Student: The target is an SCP-2 sterol transfer family protein from Collinsella, and the binder is an antibody Fv.

Target sequence: MRELFDARAVLFQSEDEGESLCIECAATREGGLAVLQESDGPLTLWCFEESPHRIETEVAPEDMGALLVHFRADNAGMLPAMLRMRFTGHESGQRIRRMLRGLQVPYRVYENAPVR

Starting design: VH: EVQLQESGPSLVKPSQTLSLTCSVTGDSVTNLPWSWIRKFPGNKLEYMGYISYSGSTNYHPSLKSRISITRDTSKNQYYLQLNSVTTEDTATYYCASRKKGVWGAGTTVTVSS VL: DIVLTQSPATLSVTPGDSVSLSCRASQSDGPEIHWYQQKSHESPRLLIKYTSVLESGIPSRFSGSGSGTDFTLSINSVETEDFGMYFCQQKDLGLLTFGGGTKLEIK

In silico complex, binder last:
Amino acid sequence: MRELFDARAVLFQSEDEGESLCIECAATREGGLAVLQESDGPLTLWCFEESPHRIETEVAPEDMGALLVHFRADNAGMLPAMLRMRFTGHESGQRIRRMLRGLQVPYRVYENAPVR
Amino acid sequence: EVQLQESGPSLVKPSQTLSLTCSVTGDSVTNLPWSWIRKFPGNKLEYMGYISYSGSTNYHPSLKSRISITRDTSKNQYYLQLNSVTTEDTATYYCASRKKGVWGAGTTVTVSS
Amino acid sequence: DIVLTQSPATLSVTPGDSVSLSCRASQSDGPEIHWYQQKSHESPRLLIKYTSVLESGIPSRFSGSGSGTDFTLSINSVETEDFGMYFCQQKDLGLLTFGGGTKLEIK
């Protein structure tokens, strides 16, 4: 997924007292959307029983229609910059999922699954 | 298929140590992190802590001073010790693999004089 | 700390009814909610993760949704095997808590 290079943006990044968090989004080559959250530290270890931990939210290309209409975007490649303007905090991943639910856009979530 | 079973005393006196055993079948106790969760009267659940596949532990901050989770790889078991119990520790205790979504059936422990 | 309040405490229904179970978070930056089912004499099992993602092997009559601080588990056409306790769970960095549960019972 980190090899998706049509468009990408960092939504939030922090490093504080041994805890790091990075949230980024990217358009996939197939025309979908990926939101990648990676954290590492004691809070991560407590919450997920492993550290570092990755949460990847994906919207398949065939499910992008309502999202593109909502943002008035011509294609998925426009979305990362638009999302960065609206989602700027440590809860950006869950806030994007909340938006997707409000738009009735299906999404899938993968956690620490092998990415090849 | 992973299966978990709790065992231990059903009654413990205040100020004593609560000790529980979780027997694991269908996977090694070193292959997953293994958790203890408890359900209070009134059905509130509390995540108490876990032991990782490396043997490292992590505990709920409110329990950190009196909880211990350990394991025995030769018996494929892991354990809960909760020191200095009070009546507020009365609960049903579950062992669980959060990663597999599998819980034991639970064991009810009453703390009473 | 975030408190999860589940309501109602008990919900009595007839098989075939469609029902909704409520979980309310105490803060406006609401948590991501996961839902568990515990049948009588069984261990809890995960039904819904990340508010609306159905866990593998869970029947499609279950669904989850959420808006603001209000989260809902819906069961379309309750079956007799669905009776039992339902818990919501919040899982965010540094915070792991459960709601008080809703008992779904036969009317």

Where do they meet?

Tutor: The site includes a target helix carrying Trp46 and Phe48, an acidic loop with Glu49 and Glu50, a helix bearing Arg97, Arg98 and Arg101, and neighbouring strands. Numbering is sequential along each chain. None of these binders has been made or assayed, so structures and outcomes alike are predictions. Each step is compared with the parent, the best design so far.

Student: We begin with light-chain L96F. Leu96 only grazes target Trp46. What happens?

Tutor: The modelled interaction gets weaker. Phenylalanine merely brushes target Trp46 and Cys47, while heavy-chain His60 loses contact with Trp46. The ring may disturb its neighbours.

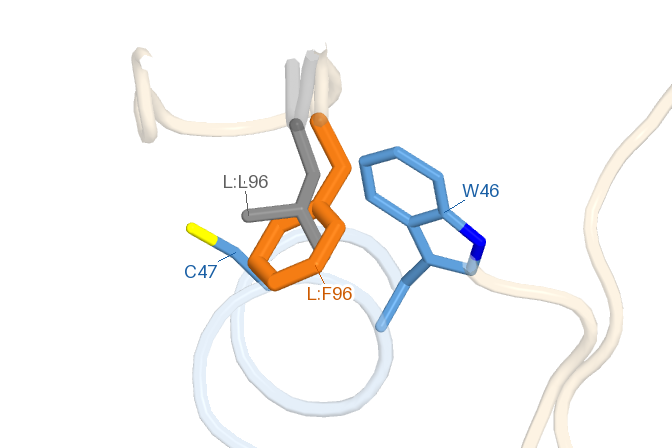
Light-chain L96F beside target Trp46 and Cys47, with the old side chain gray, the new one orange and target residues blue. Here and below, any dashes link polar atoms that lie close in one sampled model; some don't hold up in repeat predictions, and the text doesn't count them.

Student: What about light-chain V53I? Val53 rests against target Tyr107.

Tutor: It is predicted to diminish binding, so valine stays. Isoleucine keeps that contact and adds target Val109, which leaves the decline unexplained.

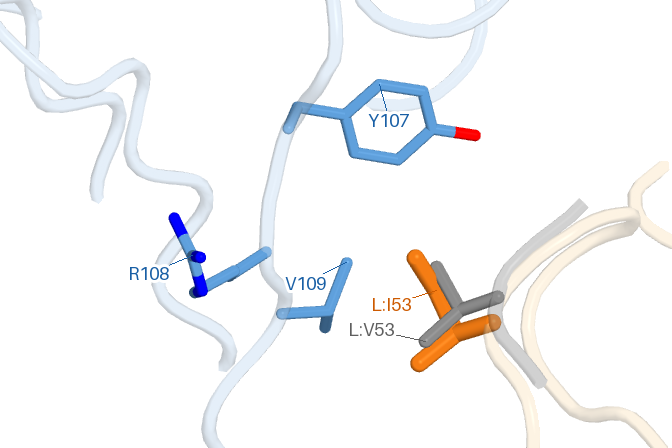
Light-chain V53I with target Tyr107, Arg108 and Val109.

Student: And light-chain G30V, in CDR-L1? Gly30 scarcely reaches target Gln94 and Arg98.

Tutor: This design is more likely to bind, by the model, and becomes the parent. Valine nestles against target Glu91, Gln94, Arg95 and Arg98, and light-chain Asp92 gains a hydrogen bond to Gln94. Valine probably fills space along the carbon stems of these polar side chains.

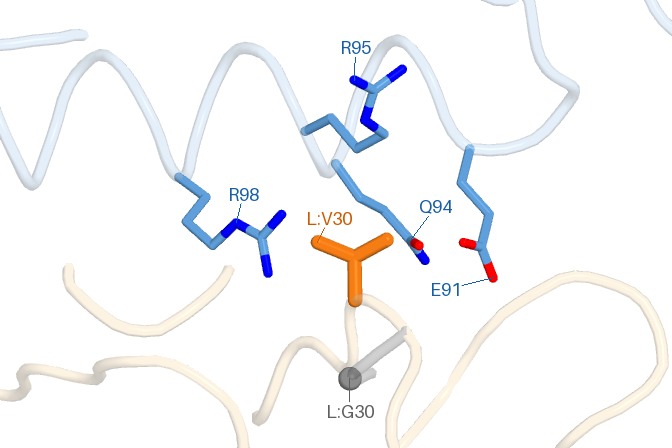
Light-chain G30V with target Glu91, Gln94, Arg95 and Arg98.

Student: In CDR-L3, light-chain Gly94 skims target Leu43. What does G94R do?

Tutor: Predicted binding is about the same, and the parent stays. Arginine makes a hydrogen bond to target His90 and a salt bridge to Glu91, but light-chain Asp92 loses its bond to target Gln94, perhaps offsetting the gain.

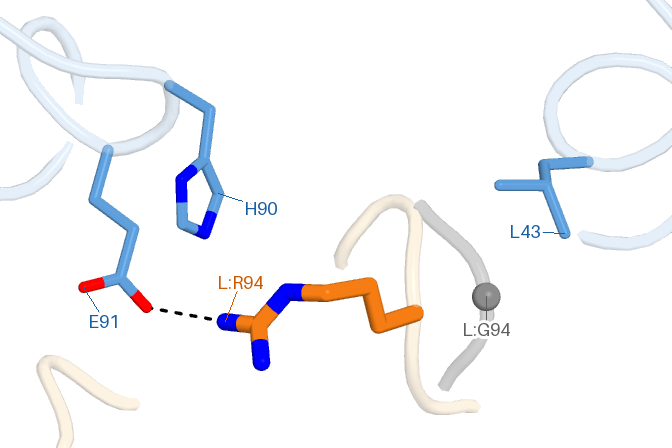
Light-chain G94R with target Leu43, His90 and Glu91.

Student: How does light-chain V30R fare, replacing the valine against target Glu91, Gln94, Arg95 and Arg98?

Tutor: The modelled interaction gets far weaker. The antibody takes a different pose, with the arginine pairing with target Glu111 and pressing against the like-charged Arg97. A long, positive side chain probably suits this arginine-rich helix poorly.

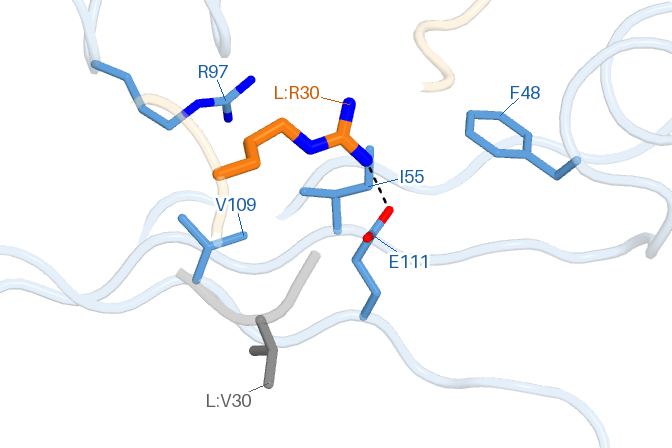
Light-chain V30R with target Arg97 and Glu111, the old binder laid onto the new pose.

Student: Light-chain Glu32 forms salt bridges with target Arg97 and Arg101. What follows from E32K?

Tutor: The variant is much less likely to bind, by the model. No reliable pose emerges, so its contacts are unknown, but reversing the charge plausibly turns attraction into repulsion.

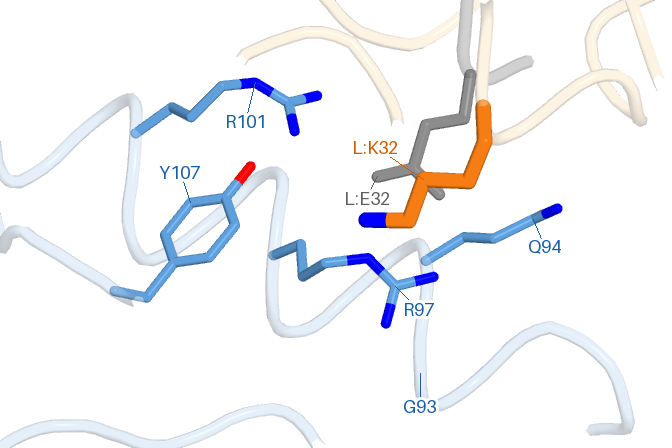
Light-chain E32K laid onto the parent's pose, with target Gln94, Arg97 and Arg101.

Student: The next step combines heavy-chain P33V with light-chain E32D and G94R. In the parent, Pro33 has no consistent target contact, Glu32 pairs with target Arg97 and Arg101, and Gly94 grazes target Leu43. What is the result?

Tutor: Together they are predicted to boost binding, and all three are carried forward. Heavy-chain Val33 meets target Glu49. Light-chain Asp32 touches target Gln94 and pairs with Arg97, while light-chain Arg94 just brushes target Glu91. Elsewhere, light-chain Asp29 gains a salt bridge to target Arg98, and light-chain Val30 a backbone hydrogen bond to target Gln94. CDR-L1 may sit more snugly, but no single edit can take the credit.

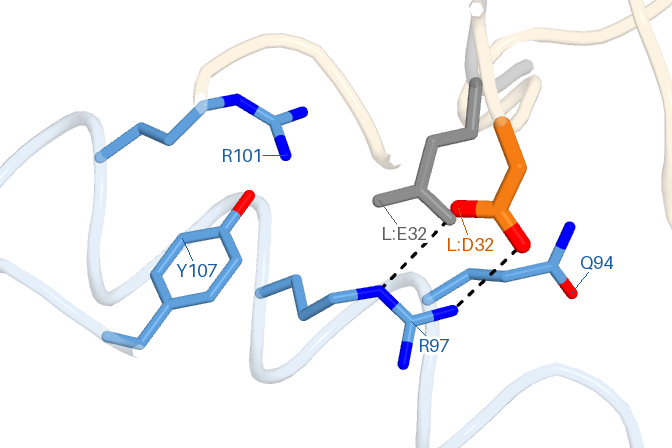
Light-chain E32D with target Gln94, Arg97, Arg101 and Tyr107.

Student: What of heavy-chain Y53R? Tyr53 makes only glancing contact with target Ser51.

Tutor: The modelled interaction weakens. Arginine finds no lasting partner, and light-chain Asp29 loses its hold on target Arg98. That distant loss suggests a small shift across the interface.

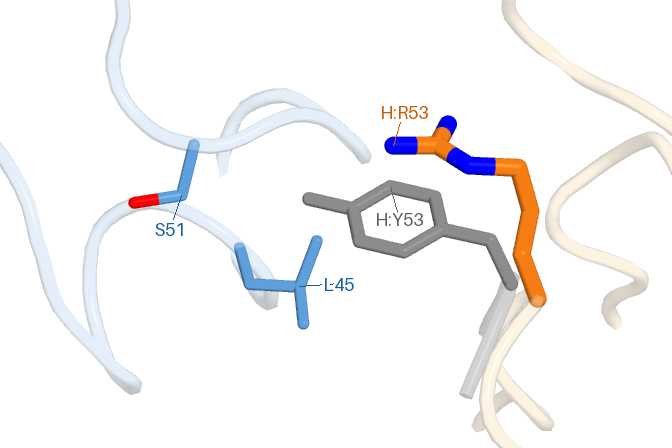
Heavy-chain Y53R with target Leu45 and Ser51.

Student: And light-chain R94V, where the arginine just brushes target Glu91?

Tutor: That is predicted to diminish binding sharply. Valine makes no stable contact, and light-chain Asp29 and Val30 lose backbone hydrogen bonds to the target helix. A branched residue may reshape CDR-L3 and unsettle the neighbouring loop.

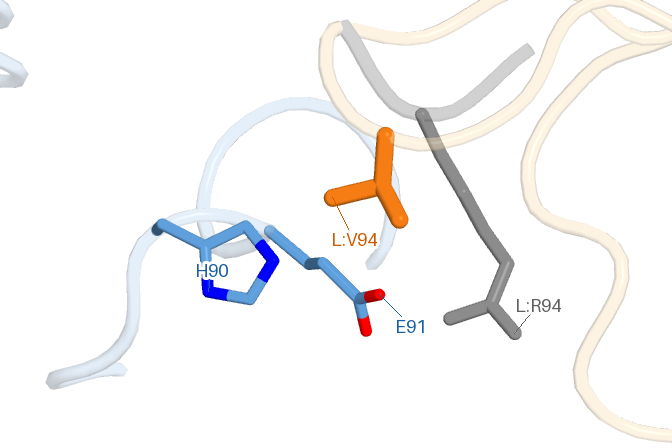
Light-chain R94V with target His90 and Glu91.

Student: In CDR-H3, heavy-chain Lys99 has a backbone hydrogen bond with target Glu49 and a salt bridge with Glu50. What does K99R change?

Tutor: Predicted binding is essentially unchanged, so the parent stays. Arginine keeps both interactions and lies against Glu50, apparently doing much the same job.

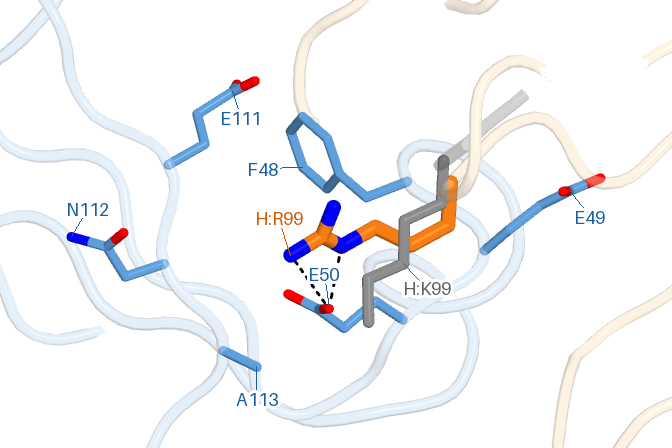
Heavy-chain K99R with target Glu49 and Glu50.

Student: And if that lysine, with its links to target Glu49 and Glu50, takes the edit K99T?

Tutor: The modelled interaction gets stronger, giving a new parent. Threonine gives up the salt bridge and rests against target Glu49, as heavy-chain Tyr47 now does too. A close fit around Glu49 seems to matter more than pairing with Glu50.

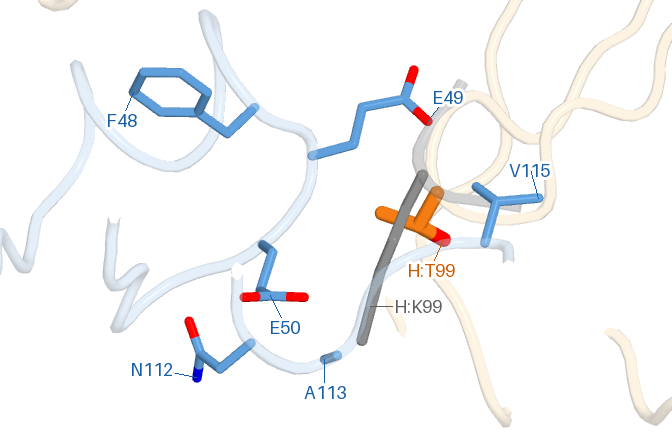
Heavy-chain K99T with target Phe48, Glu49 and Glu50.

Student: In this parent, light-chain Arg94 forms a salt bridge with target Glu91. How about R94Y?

Tutor: By the model, it is far less likely to bind. Tyrosine lies against target Leu43 and His90, but the salt bridge goes, and light-chain Val30 loses contact with target Gln94 and Arg95. As with valine here, the cost may come partly from disturbing CDR-L1.

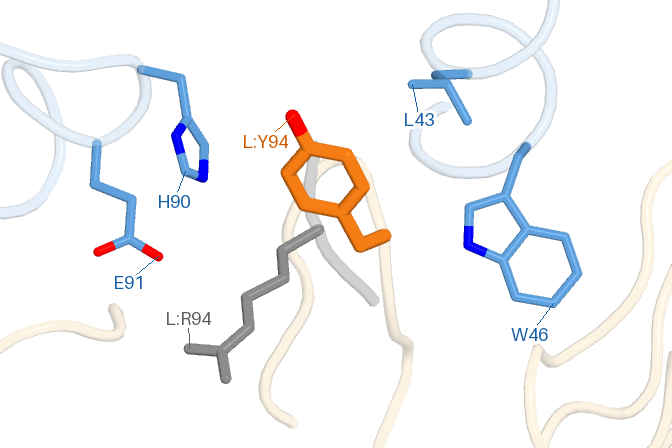
Light-chain R94Y with target Leu43, His90 and Glu91.

Student: Light-chain Leu96 now sits against target Trp46. What does L96F do in this setting?

Tutor: Again it is predicted to diminish binding. Phenylalanine also contacts Trp46, so the contacts offer no clear reason.

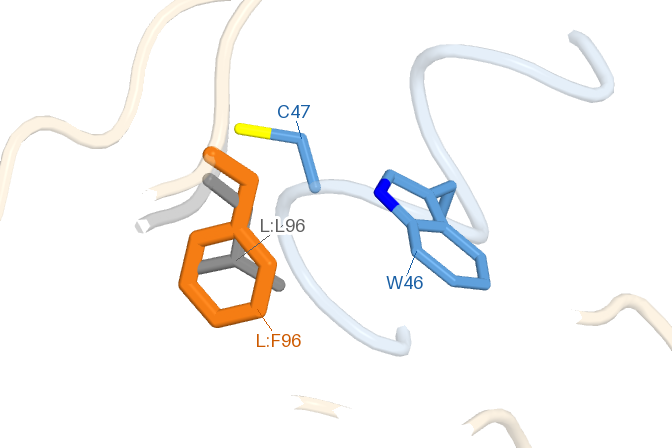
Light-chain L96F with target Trp46 and Cys47.

Student: Next door, light-chain Leu95 lightly touches target Cys47. What about L95I?

Tutor: The modelled interaction gets weaker. Isoleucine has no persistent target contact, and light-chain Leu93 parts from target Phe48. Branching nearer the backbone may nudge the loop.

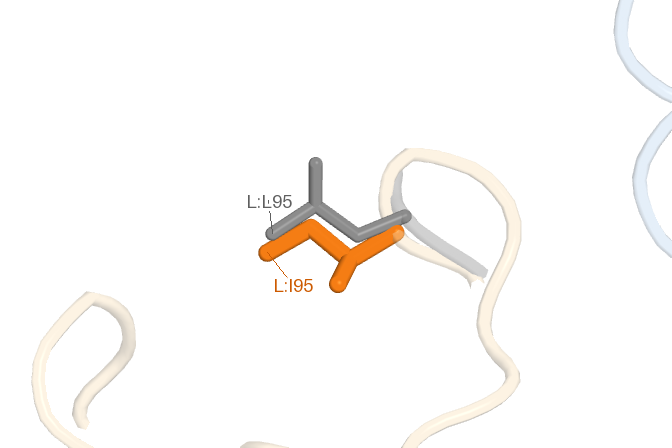
Light-chain L95I, with no target residue close enough to be drawn.

Student: In CDR-L2, light-chain Tyr50 contacts target Ile55, Arg97, Val109 and Glu111, with a hydrogen bond to Glu111 and a backbone one to Tyr107. What happens with Y50I?

Tutor: Predicted binding falls steeply, and the antibody cannot be placed with confidence. Isoleucine lacks both the broad ring and the hydroxyl, and either loss could matter.

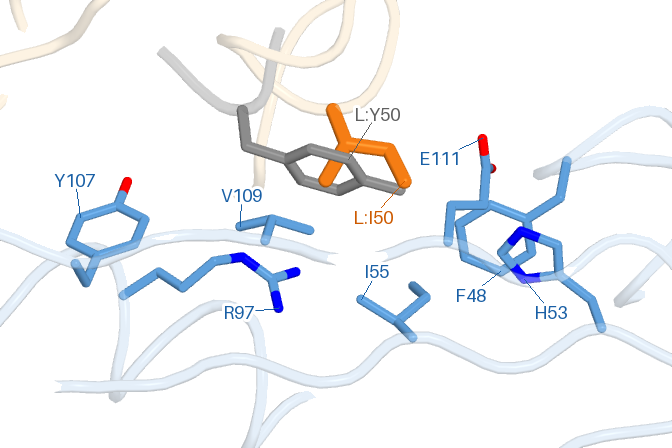
Light-chain Y50I with target Ile55, Arg97, Tyr107, Val109 and Glu111.

Student: And light-chain L93R? Leu93 is tucked among target Leu21, Ser39, Leu43, Thr44 and Phe48.

Tutor: The variant is less likely to bind, by the model. Arginine pairs with target Glu19 and touches Leu43 and His90, while light-chain Val30 loses much of its contact. The new salt bridge probably cannot repay leaving a largely nonpolar patch.

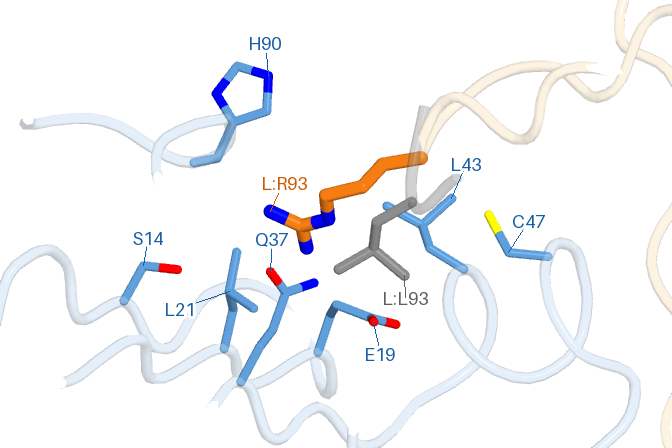
Light-chain L93R with target Glu19, Leu21, Leu43 and His90.

Student: Which design is best overall?

Tutor: The one with heavy-chain P33V and K99T and light-chain G30V, E32D and G94R. By the model, it is far more likely to bind than the starting design, and its interface is predicted with confidence.

Final design: VH: EVQLQESGPSLVKPSQTLSLTCSVTGDSVTNLVWSWIRKFPGNKLEYMGYISYSGSTNYHPSLKSRISITRDTSKNQYYLQLNSVTTEDTATYYCASRTKGVWGAGTTVTVSS VL: DIVLTQSPATLSVTPGDSVSLSCRASQSDVPDIHWYQQKSHESPRLLIKYTSVLESGIPSRFSGSGSGTDFTLSINSVETEDFGMYFCQQKDLRLLTFGGGTKLEIK

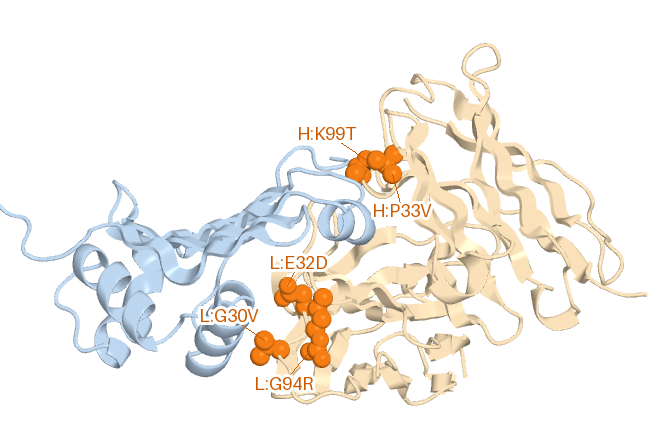
The whole final complex, target pale blue and binder pale orange, with side chains that differ from the start as orange spheres.

Student: So what does this target want from a binder?

Tutor: Along the target's arginine-rich helix, the predictions favor a compact nonpolar residue at light-chain 30 and an acidic one at light-chain 32. They favor light-chain Tyr50 against the target's strands, and leucines at light-chain 93, 95 and 96 near the helix carrying Trp46 and Phe48. At light-chain 94, arginine near target Glu91 is much preferred to valine or tyrosine, although alone it only matches glycine.

The favored design also surrounds target Glu49: heavy-chain Ser35 and Tyr47 supply hydrogen bonds and heavy-chain Arg98 a salt bridge, though no step varies them. Heavy-chain Val33 and Thr99 add close contact, with threonine preferred to a long, positive side chain.

The predictions argue against positive charge at light-chain 30, 32 and 93 or heavy-chain 53, against isoleucine at light-chain 50, and against extra bulk at light-chain 53 and 96. They also caution against trading a good fit for a new salt bridge.